The target is a protein from Acidobacteriota containing an FHA (forkhead-associated) domain, and the binder is a 91-residue minibinder.

Target sequence: MPVDTTEQSPLPSPRDTGKSEPLKLPVGRRLSLAVLDGPDAGMVYRIEKPRISIGRASADLTLNDTEASRLHAAIEVRDQLIMLNDLGSTNGTLIGGEKILGATEIGDKAEFQVGATTLMLIVTEDG

Starting binder: MARRPRSLEELLRRGVRRFRRHFPDFDDEAAERYLVRLFRHIARRLGRGGSLRGALERLARRSPDGQQFVAFFFEAYDEDELEALLDAFRQ

A model of the two together, with the target as the first chain:
């Protein structure tokens, strides 16, 4: 076995731990969030660091949305892996109208909701 | 000078093309989805007795990106075209 430690994995892949990747913006890609609906509709936010918080107060992406928690959600990027996580918000973080239960992978054009705000992830290849 | 009424699709295609010049990180699908959602958002607010300029000015005040977005609207469309787009998204 190429790995000396045993970890819980849903598949027989001793190297697929998810924890091995550092926080890092993707090589060759640019990431943005577009606000599609809610009090901040029209806003475009460039993701310029590998972890950003989203919320009503003191967040990297600060929303004028009274239905959002102060620190509501975070996006964490590990190279090509983009994860959305709820930070213990009051109303939850939703994809397709359903609350996410843990860190959830998202891709280009994924939509998610924080409070009354709907956001879309935009992944652009460097050309 | 009389013009043929422009179709919603034609106005959206022009908007997507012009929007992408200002926001090149959007591909055609992302730009169209974004613009459609914003036209619906604005139309809902105008249906509550607001004016087009008032709605756009409120968007501009929320962020520097909002100001650039409002400038895009007036660059891409004349007022009659904006009204037609917004009427289409009211119902």
């Amino acid at each position: 076995m190429p790995v000396d430690t045993t970890e819980q994995s849903p598949l027989p892949s001793p190297r697929d731990t998810g924890k091995s990747e550092p926080l890092k913006l993707p090589v060759g890609r640019r990431l943005s969030l577009a606000v599609l609906d809610g009090p901040d509709a029209g806003m475009v936010y460039r993701i310029e660091k590998p972890r950003i918080s989203i919320g009503r107060a003191s967040a990297d992406l600060t929303l004028n949305d009274t239905e959002a928690s102060r620190l509501h959600a975070a996006i964490e990027v590990r190279d090509q892996l983009i994860m959305l996580n709820d930070l213990g918000s009051t109303n939850g973080t939703l994809i397709g109208g359903e609350k996410i239960l843990g860190a959830t992978e998202i891709g280009d054009k994924a939509e998610f909701q924080v409070g009354a705000t709907t956001l879309m992830l935009i992944v652009t290849e460097d050309g | 000078m009389a013009r043929r009424p422009r179709s919603l699709e034609e106005l959206l295609r022009r908007g997507v093309r012009r929007f992408r010049r200002h926001f090149p990180d959007f591909d055609d699908e992302a730009a169209e989805r974004y613009l459609v959602r914003l036209f619906r958002h604005i139309a809902r607010r105008l249906g509550r007795g607001g004016s087009l300029r008032g709605a756009l000015e409120r968007l501009a005040r929320r962020s520097p990106d909002g100001q650039q977005f409002v400038a895009f609207f007036f660059e891409a469309y004349d007022e009659d075209e904006l009204e037609a787009l917004l009427d289409a998204f009211r119902q």

The site spans several target strands and their neighboring loops. It includes nonpolar side chains such as Ala34, Leu36, Val44 and Ile122, and charged ones such as Arg30, Asp37, Lys109 and Glu111.

Every structure and binding effect described here is computed, not measured. Each mutant is compared with the template, the best design up to that point.

## Position 73

What follows from changing binder phenylalanine 73 to leucine, at a spot in helix 4 with no steady target contact?

The mutation is predicted to improve binding, and this mutant becomes the template. Leu73 makes no steady contact either. Elsewhere, binder Asp65 now rests against target Met43, while binder Arg33 stops packing on target Lys109. The effect is presumably indirect, perhaps through how the helices settle together.

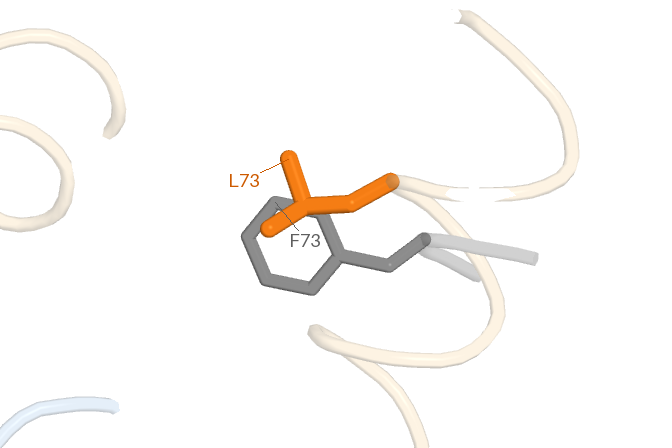
Phenylalanine 73 to leucine, with the old side chain gray and the new one orange; target residues, blue in these close-ups, are too distant to appear here. Only one of the repeated predictions is pictured each time, with dashes for its possible hydrogen bonds; the description keeps to bonds found in a majority of the models.

## Position 65

Binder Asp65, in helix 4, touches target Met43 and hydrogen-bonds to the backbone of target Val44. How does aspartate 65 to histidine fare?

Predicted binding is weaker. His65 has no steady contact, and binder Arg44 and Arg62 lose their links to target Asp37 and Pro39. A small carboxylate probably fits against this backbone better than a ring does.

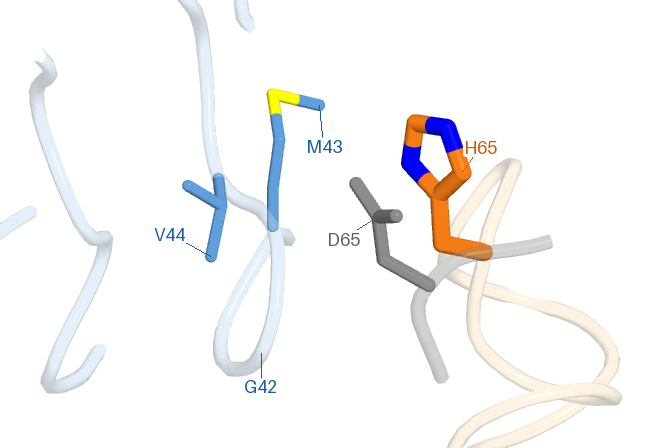
Aspartate 65 to histidine, with target Gly42, Met43 and Val44.

## Positions 26 and 37

Binder Phe26, in a loop, lies on target Ala34, Val44 and Ile122. Binder Arg37, in helix 2, lies on target Leu36 and forms a salt bridge with Glu111. What happens with phenylalanine 26 to valine plus arginine 37 to valine?

The pair is computed to be strongly unfavorable, and no reliable bound arrangement emerges. Valine may be too short at either position, but the two effects cannot be separated.

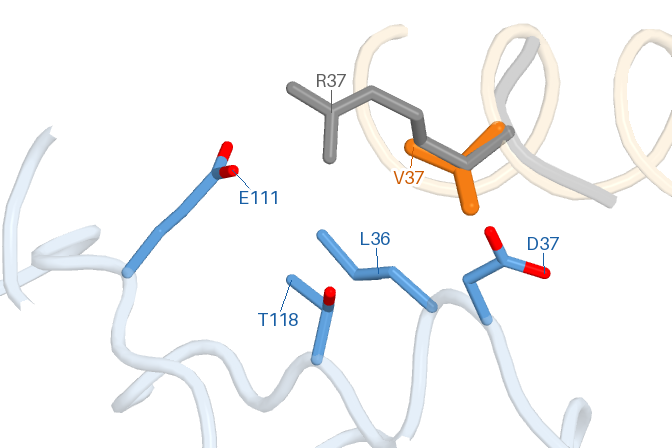
Arginine 37 to valine, laid onto the template's pose, with target Leu36, Asp37, Glu111 and Thr118.

## Positions 34 and 44

In helix 2, binder Tyr34 covers target Ala34, Leu36 and Gly42 and hydrogen-bonds to the Gly42 backbone, while binder Arg44 pairs with target Asp37. What about tyrosine 34 to histidine with arginine 44 to methionine?

This is expected to hurt binding badly, and the mutant cannot be placed on the target with confidence. The smaller, more polar ring, the removed charge, or both could be responsible.

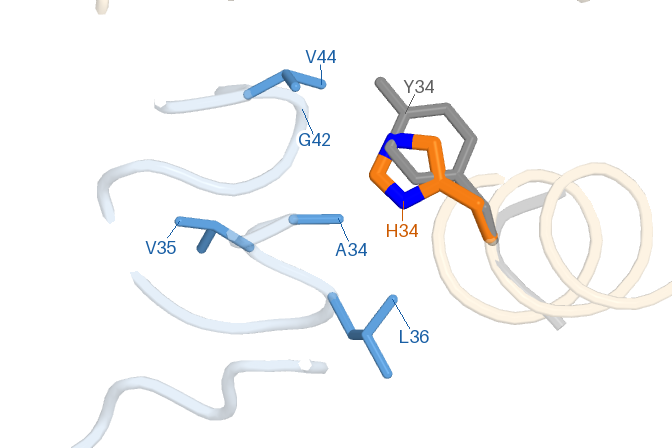
Tyrosine 34 to histidine, with target Ala34, Val35, Leu36, Gly42 and Val44.

## Position 26

What does binder phenylalanine 26 to lysine do where the ring meets target Ala34, Val44 and Ile122?

It is predicted to impair binding severely, leaving no dependable model of the complex. This nonpolar patch likely needs a broad hydrophobic side chain and offers a charge little compensation. That reading also fits the earlier mutant containing Val26.

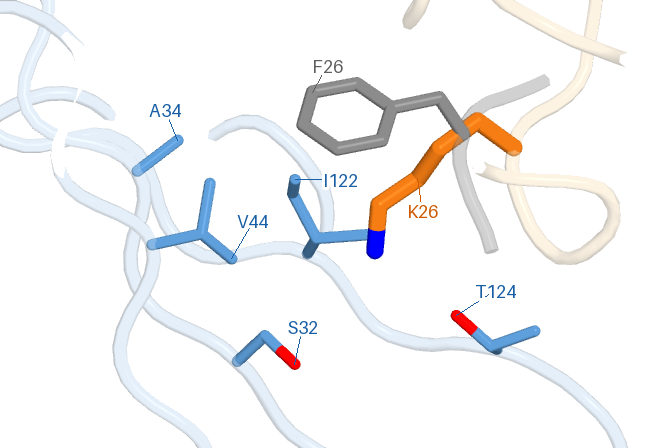
Phenylalanine 26 to lysine, laid onto the template's pose, with target Ser32, Ala34, Val44, Ile122 and Thr124.

## Position 45

Binder Arg45, in helix 2, has no steady target contact. Does arginine 45 to isoleucine matter?

Predicted binding is about the same, and the template stays. Ile45 also stays clear of the target. Binder Asp65 gains contact with target Val44 and binder His41 loses its hydrogen bond to target Asp37, small changes that may offset each other.

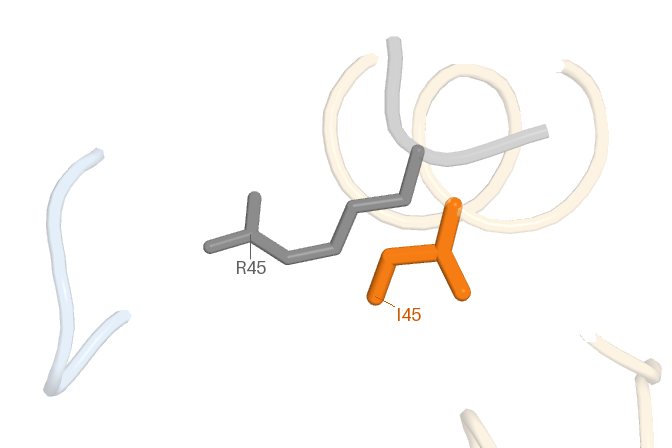
Arginine 45 to isoleucine, with no target residue near enough to draw.

## Positions 30 and 34

In helix 2, binder Ala30 only grazes target Lys109 and Met120, and binder Tyr34 both packs on the target and bonds to its Gly42 backbone. How do alanine 30 to methionine and tyrosine 34 to phenylalanine fare together?

The mutant scores far below the template in predicted binding. Met30 packs against target Lys109, Met120 and Ile122. Phe34 keeps the ring's contacts but lacks the hydroxyl for the hydrogen bond. That loss is a plausible cause, though crowding by methionine is possible too.

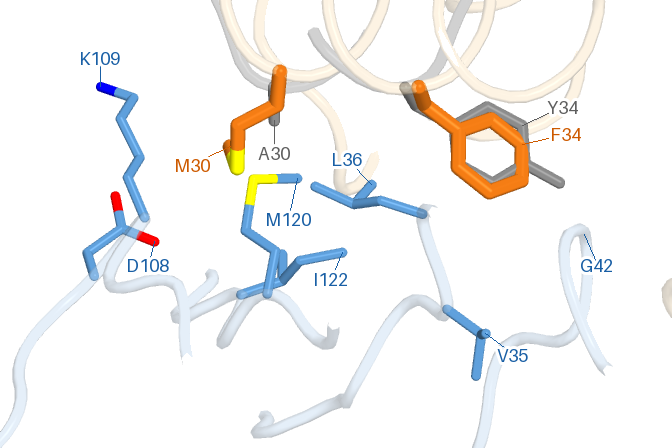
Alanine 30 to methionine and tyrosine 34 to phenylalanine, with target Val35, Leu36, Gly42, Asp108, Lys109, Met120 and Ile122.

## Position 29

Binder Glu29, in helix 2, leans on target Lys109. What is the effect of glutamate 29 to lysine?

Predicted binding is much weaker. Lys29 has no steady contact, and binder Asp25 shifts its packing from target Thr124 to Arg30 and Arg46. Repulsion between the binder's new lysine and the target's is a likely reason.

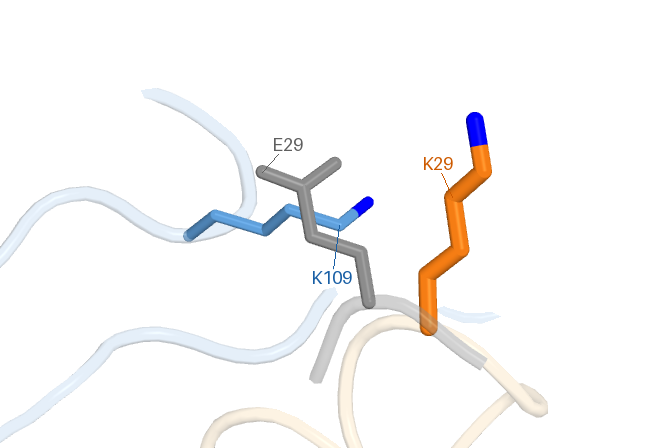
Glutamate 29 to lysine, with target Lys109.

## Position 37, aromatic

Binder Arg37 lies along target Leu36 and pairs with Glu111. What comes of arginine 37 to tyrosine?

The change is computed to be roughly neutral and is not carried forward. Tyr37 packs on both target residues and hydrogen-bonds to Glu111. Apparently a large side chain that donates a hydrogen bond can stand in for the salt bridge.

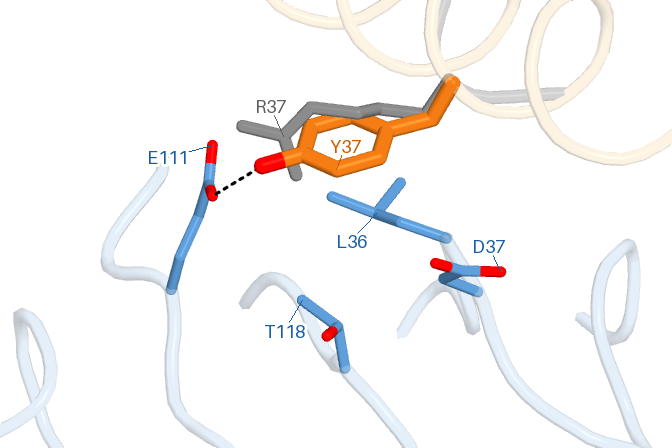
Arginine 37 to tyrosine, with target Leu36, Asp37, Glu111 and Thr118.

## Position 37, acidic

And binder arginine 37 to glutamate, beside the same target Leu36 and Glu111?

This mutation is expected to hurt binding. Glu37 still touches Leu36 but loses Glu111, and binder Arg33 and Arg62 lose hydrogen bonds to the target backbone. Unlike arginine or tyrosine, a carboxylate has no hydrogen to offer Glu111 and probably repels it.

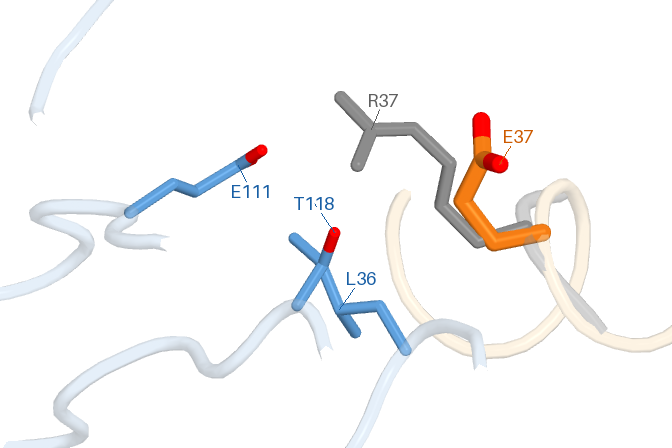
Arginine 37 to glutamate, with target Leu36, Glu111 and Thr118.

## Positions 25 and 59

Binder Asp25, in a loop, forms a salt bridge with target Arg30 and meets Thr124 through packing and a backbone hydrogen bond. Binder Leu59, in helix 3, just brushes target Ala41. What happens with aspartate 25 to tryptophan and leucine 59 to histidine?

The pair is computed to be favorable, and this mutant becomes the template. Trp25 packs on target Arg30 and Arg46, hydrogen-bonds to Ser32 and keeps the backbone bond to Thr124. His59 packs on Ala41 and bonds to its backbone. The binder shifts, bringing its Phe19 and Phe23 onto target Val44 and parting its Asp27 from target Asp108 and Lys109. Aromatic rings often sit well against arginines, but either mutation could account for the gain.

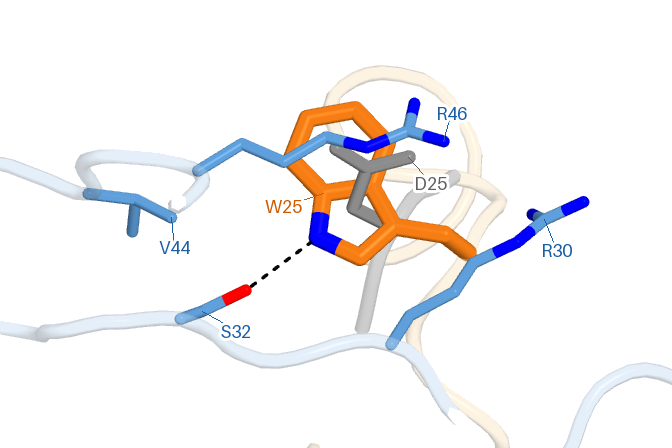
Aspartate 25 to tryptophan, with the old binder laid onto the new pose, near target Arg30, Ser32, Val44 and Arg46.

## Position 41

In this template, binder His41 of helix 2 rests on target Leu36 and Asp37. How does histidine 41 to tyrosine compare?

It is predicted to impair binding greatly. Tyr41 touches target Asp37, Gly38 and Ala41 and bonds to the Gly38 backbone, but the binder moves. Its Phe19, Trp25 and Phe26 lose target Val44, Arg46 and Ser32, respectively. The longer side chain seems to win local contacts at the expense of distant ones.

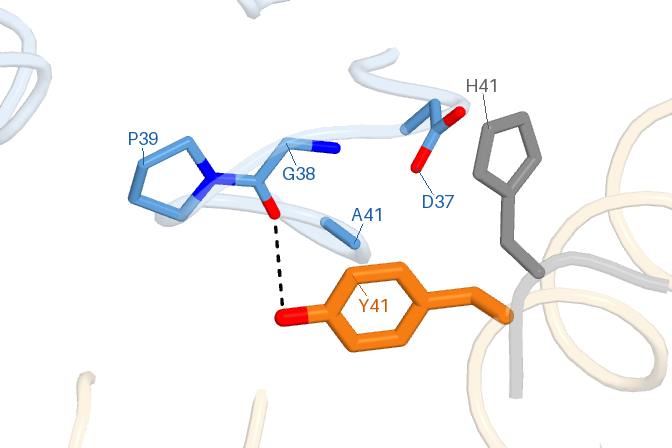
Histidine 41 to tyrosine, with the old binder laid onto the new pose, near target Asp37, Gly38, Pro39 and Ala41.

## Positions 34 and 59

Binder Tyr34 now covers target Ala34, Val35, Leu36 and Ile122 and bonds to the Val35 backbone, while binder His59 holds target Ala41. What results from tyrosine 34 to valine with histidine 59 to leucine?

In the prediction, this mutant scores far below the template. Val34 reaches only Leu36, Leu59 hardly meets Ala41, and both hydrogen bonds disappear. Losing the ring probably matters, but the simultaneous reversal at 59 leaves its share uncertain.

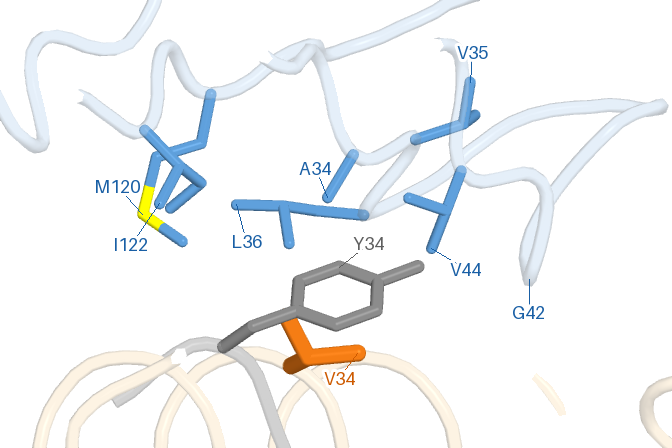
Tyrosine 34 to valine, with target Ala34, Val35, Leu36, Gly42, Val44, Met120 and Ile122.

## Positions 41 and 45

Binder His41 touches target Leu36 and Asp37, and binder Arg45 now forms a salt bridge with that aspartate. What about histidine 41 to tyrosine combined with arginine 45 to isoleucine?

Predicted binding is far weaker. Tyr41 touches only target Ala41, Ile45 makes no steady contact, and binder Phe19, Trp25 and Phe26 lose the same partners as with Tyr41 alone. The tyrosine could explain the result by itself, so the salt bridge's value remains unclear.

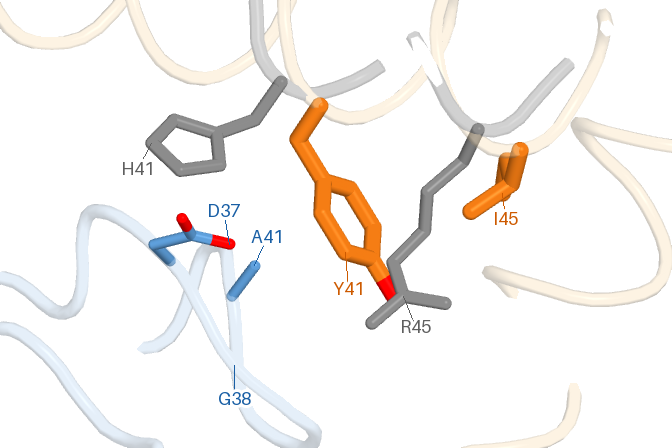
Histidine 41 to tyrosine and arginine 45 to isoleucine, with the old binder laid onto the new pose, near target Asp37, Gly38 and Ala41.

## Positions 27 and 41

Binder Asp27, in a loop, skims target Thr124, and binder His41 sits on target Leu36 and Asp37. How do aspartate 27 to tyrosine and histidine 41 to arginine fare?

Together they are expected to hurt binding severely, and no trustworthy complex is obtained. Arginine, like tyrosine, may be too long for position 41, though the loop mutation could equally be responsible.

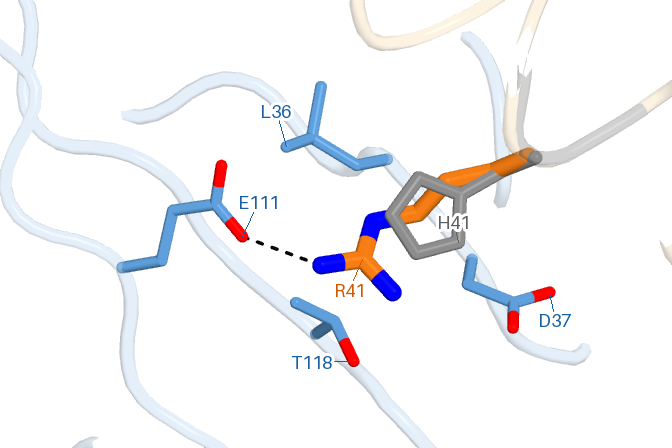
Histidine 41 to arginine, with target Leu36, Asp37, Glu111 and Thr118.

## Positions 38 and 62

Binder Leu38, in helix 2, contacts target Leu36, and binder Arg62, in helix 3, contacts target Pro39. What follows from leucine 38 to valine plus arginine 62 to lysine?

The combination is computed to be unfavorable. Val38 touches target Gly42 instead, and Lys62 only grazes Pro39 and Asp40. The binder shifts, and its Trp25 loses target Ser32 and Arg46. Either smaller side chain may let it slip.

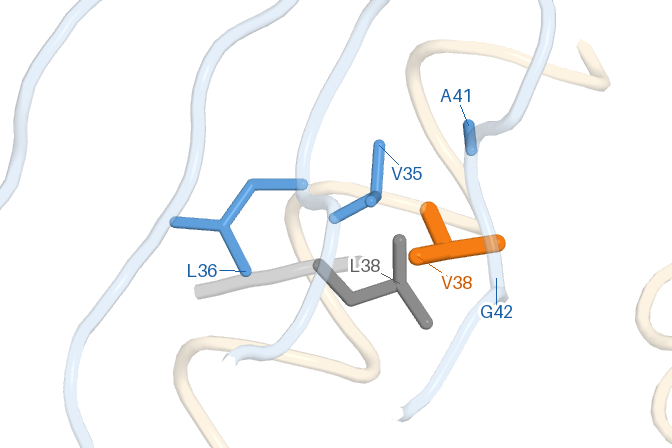
Leucine 38 to valine, with target Val35, Leu36, Ala41 and Gly42.

## What the target wants

The best design carries phenylalanine 73 to leucine, aspartate 25 to tryptophan and leucine 59 to histidine. Its predicted binding is far stronger than the starting binder's, and its interface is modelled with confidence.

Final binder: MARRPRSLEELLRRGVRRFRRHFPWFDDEAAERYLVRLFRHIARRLGRGGSLRGALERHARRSPDGQQFVAFLFEAYDEDELEALLDAFRQ

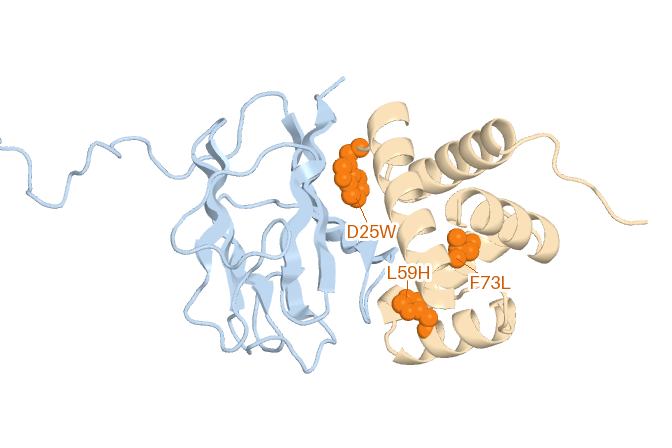
The final complex, with the target pale blue, the binder pale orange and side chains that differ from the start as orange spheres.

The predictions favor aromatic cover for the target's nonpolar strands. Binder Phe26 lies on target Val44 and Ile122, with binder Phe19 and Phe23 also on Val44. Binder Tyr34 covers target Ala34 and Leu36 and bonds to the backbone, although it was never changed alone.

Around this core, they favor the pairing of binder Trp25, against target Arg30 and Arg46, with binder His59, at target Ala41. Binder position 37 suits a large hydrogen-bond donor facing target Glu111, position 41 a compact histidine, and position 65 aspartate over histidine. Binder Leu38 and Arg62 are best kept, and away from the interface, leucine is preferred to phenylalanine at 73.

The predictions argue against lysine at binder position 26, a positive charge facing target Lys109, a negative charge facing target Glu111, and tyrosine at binder position 41, whose added contacts come with losses across the interface.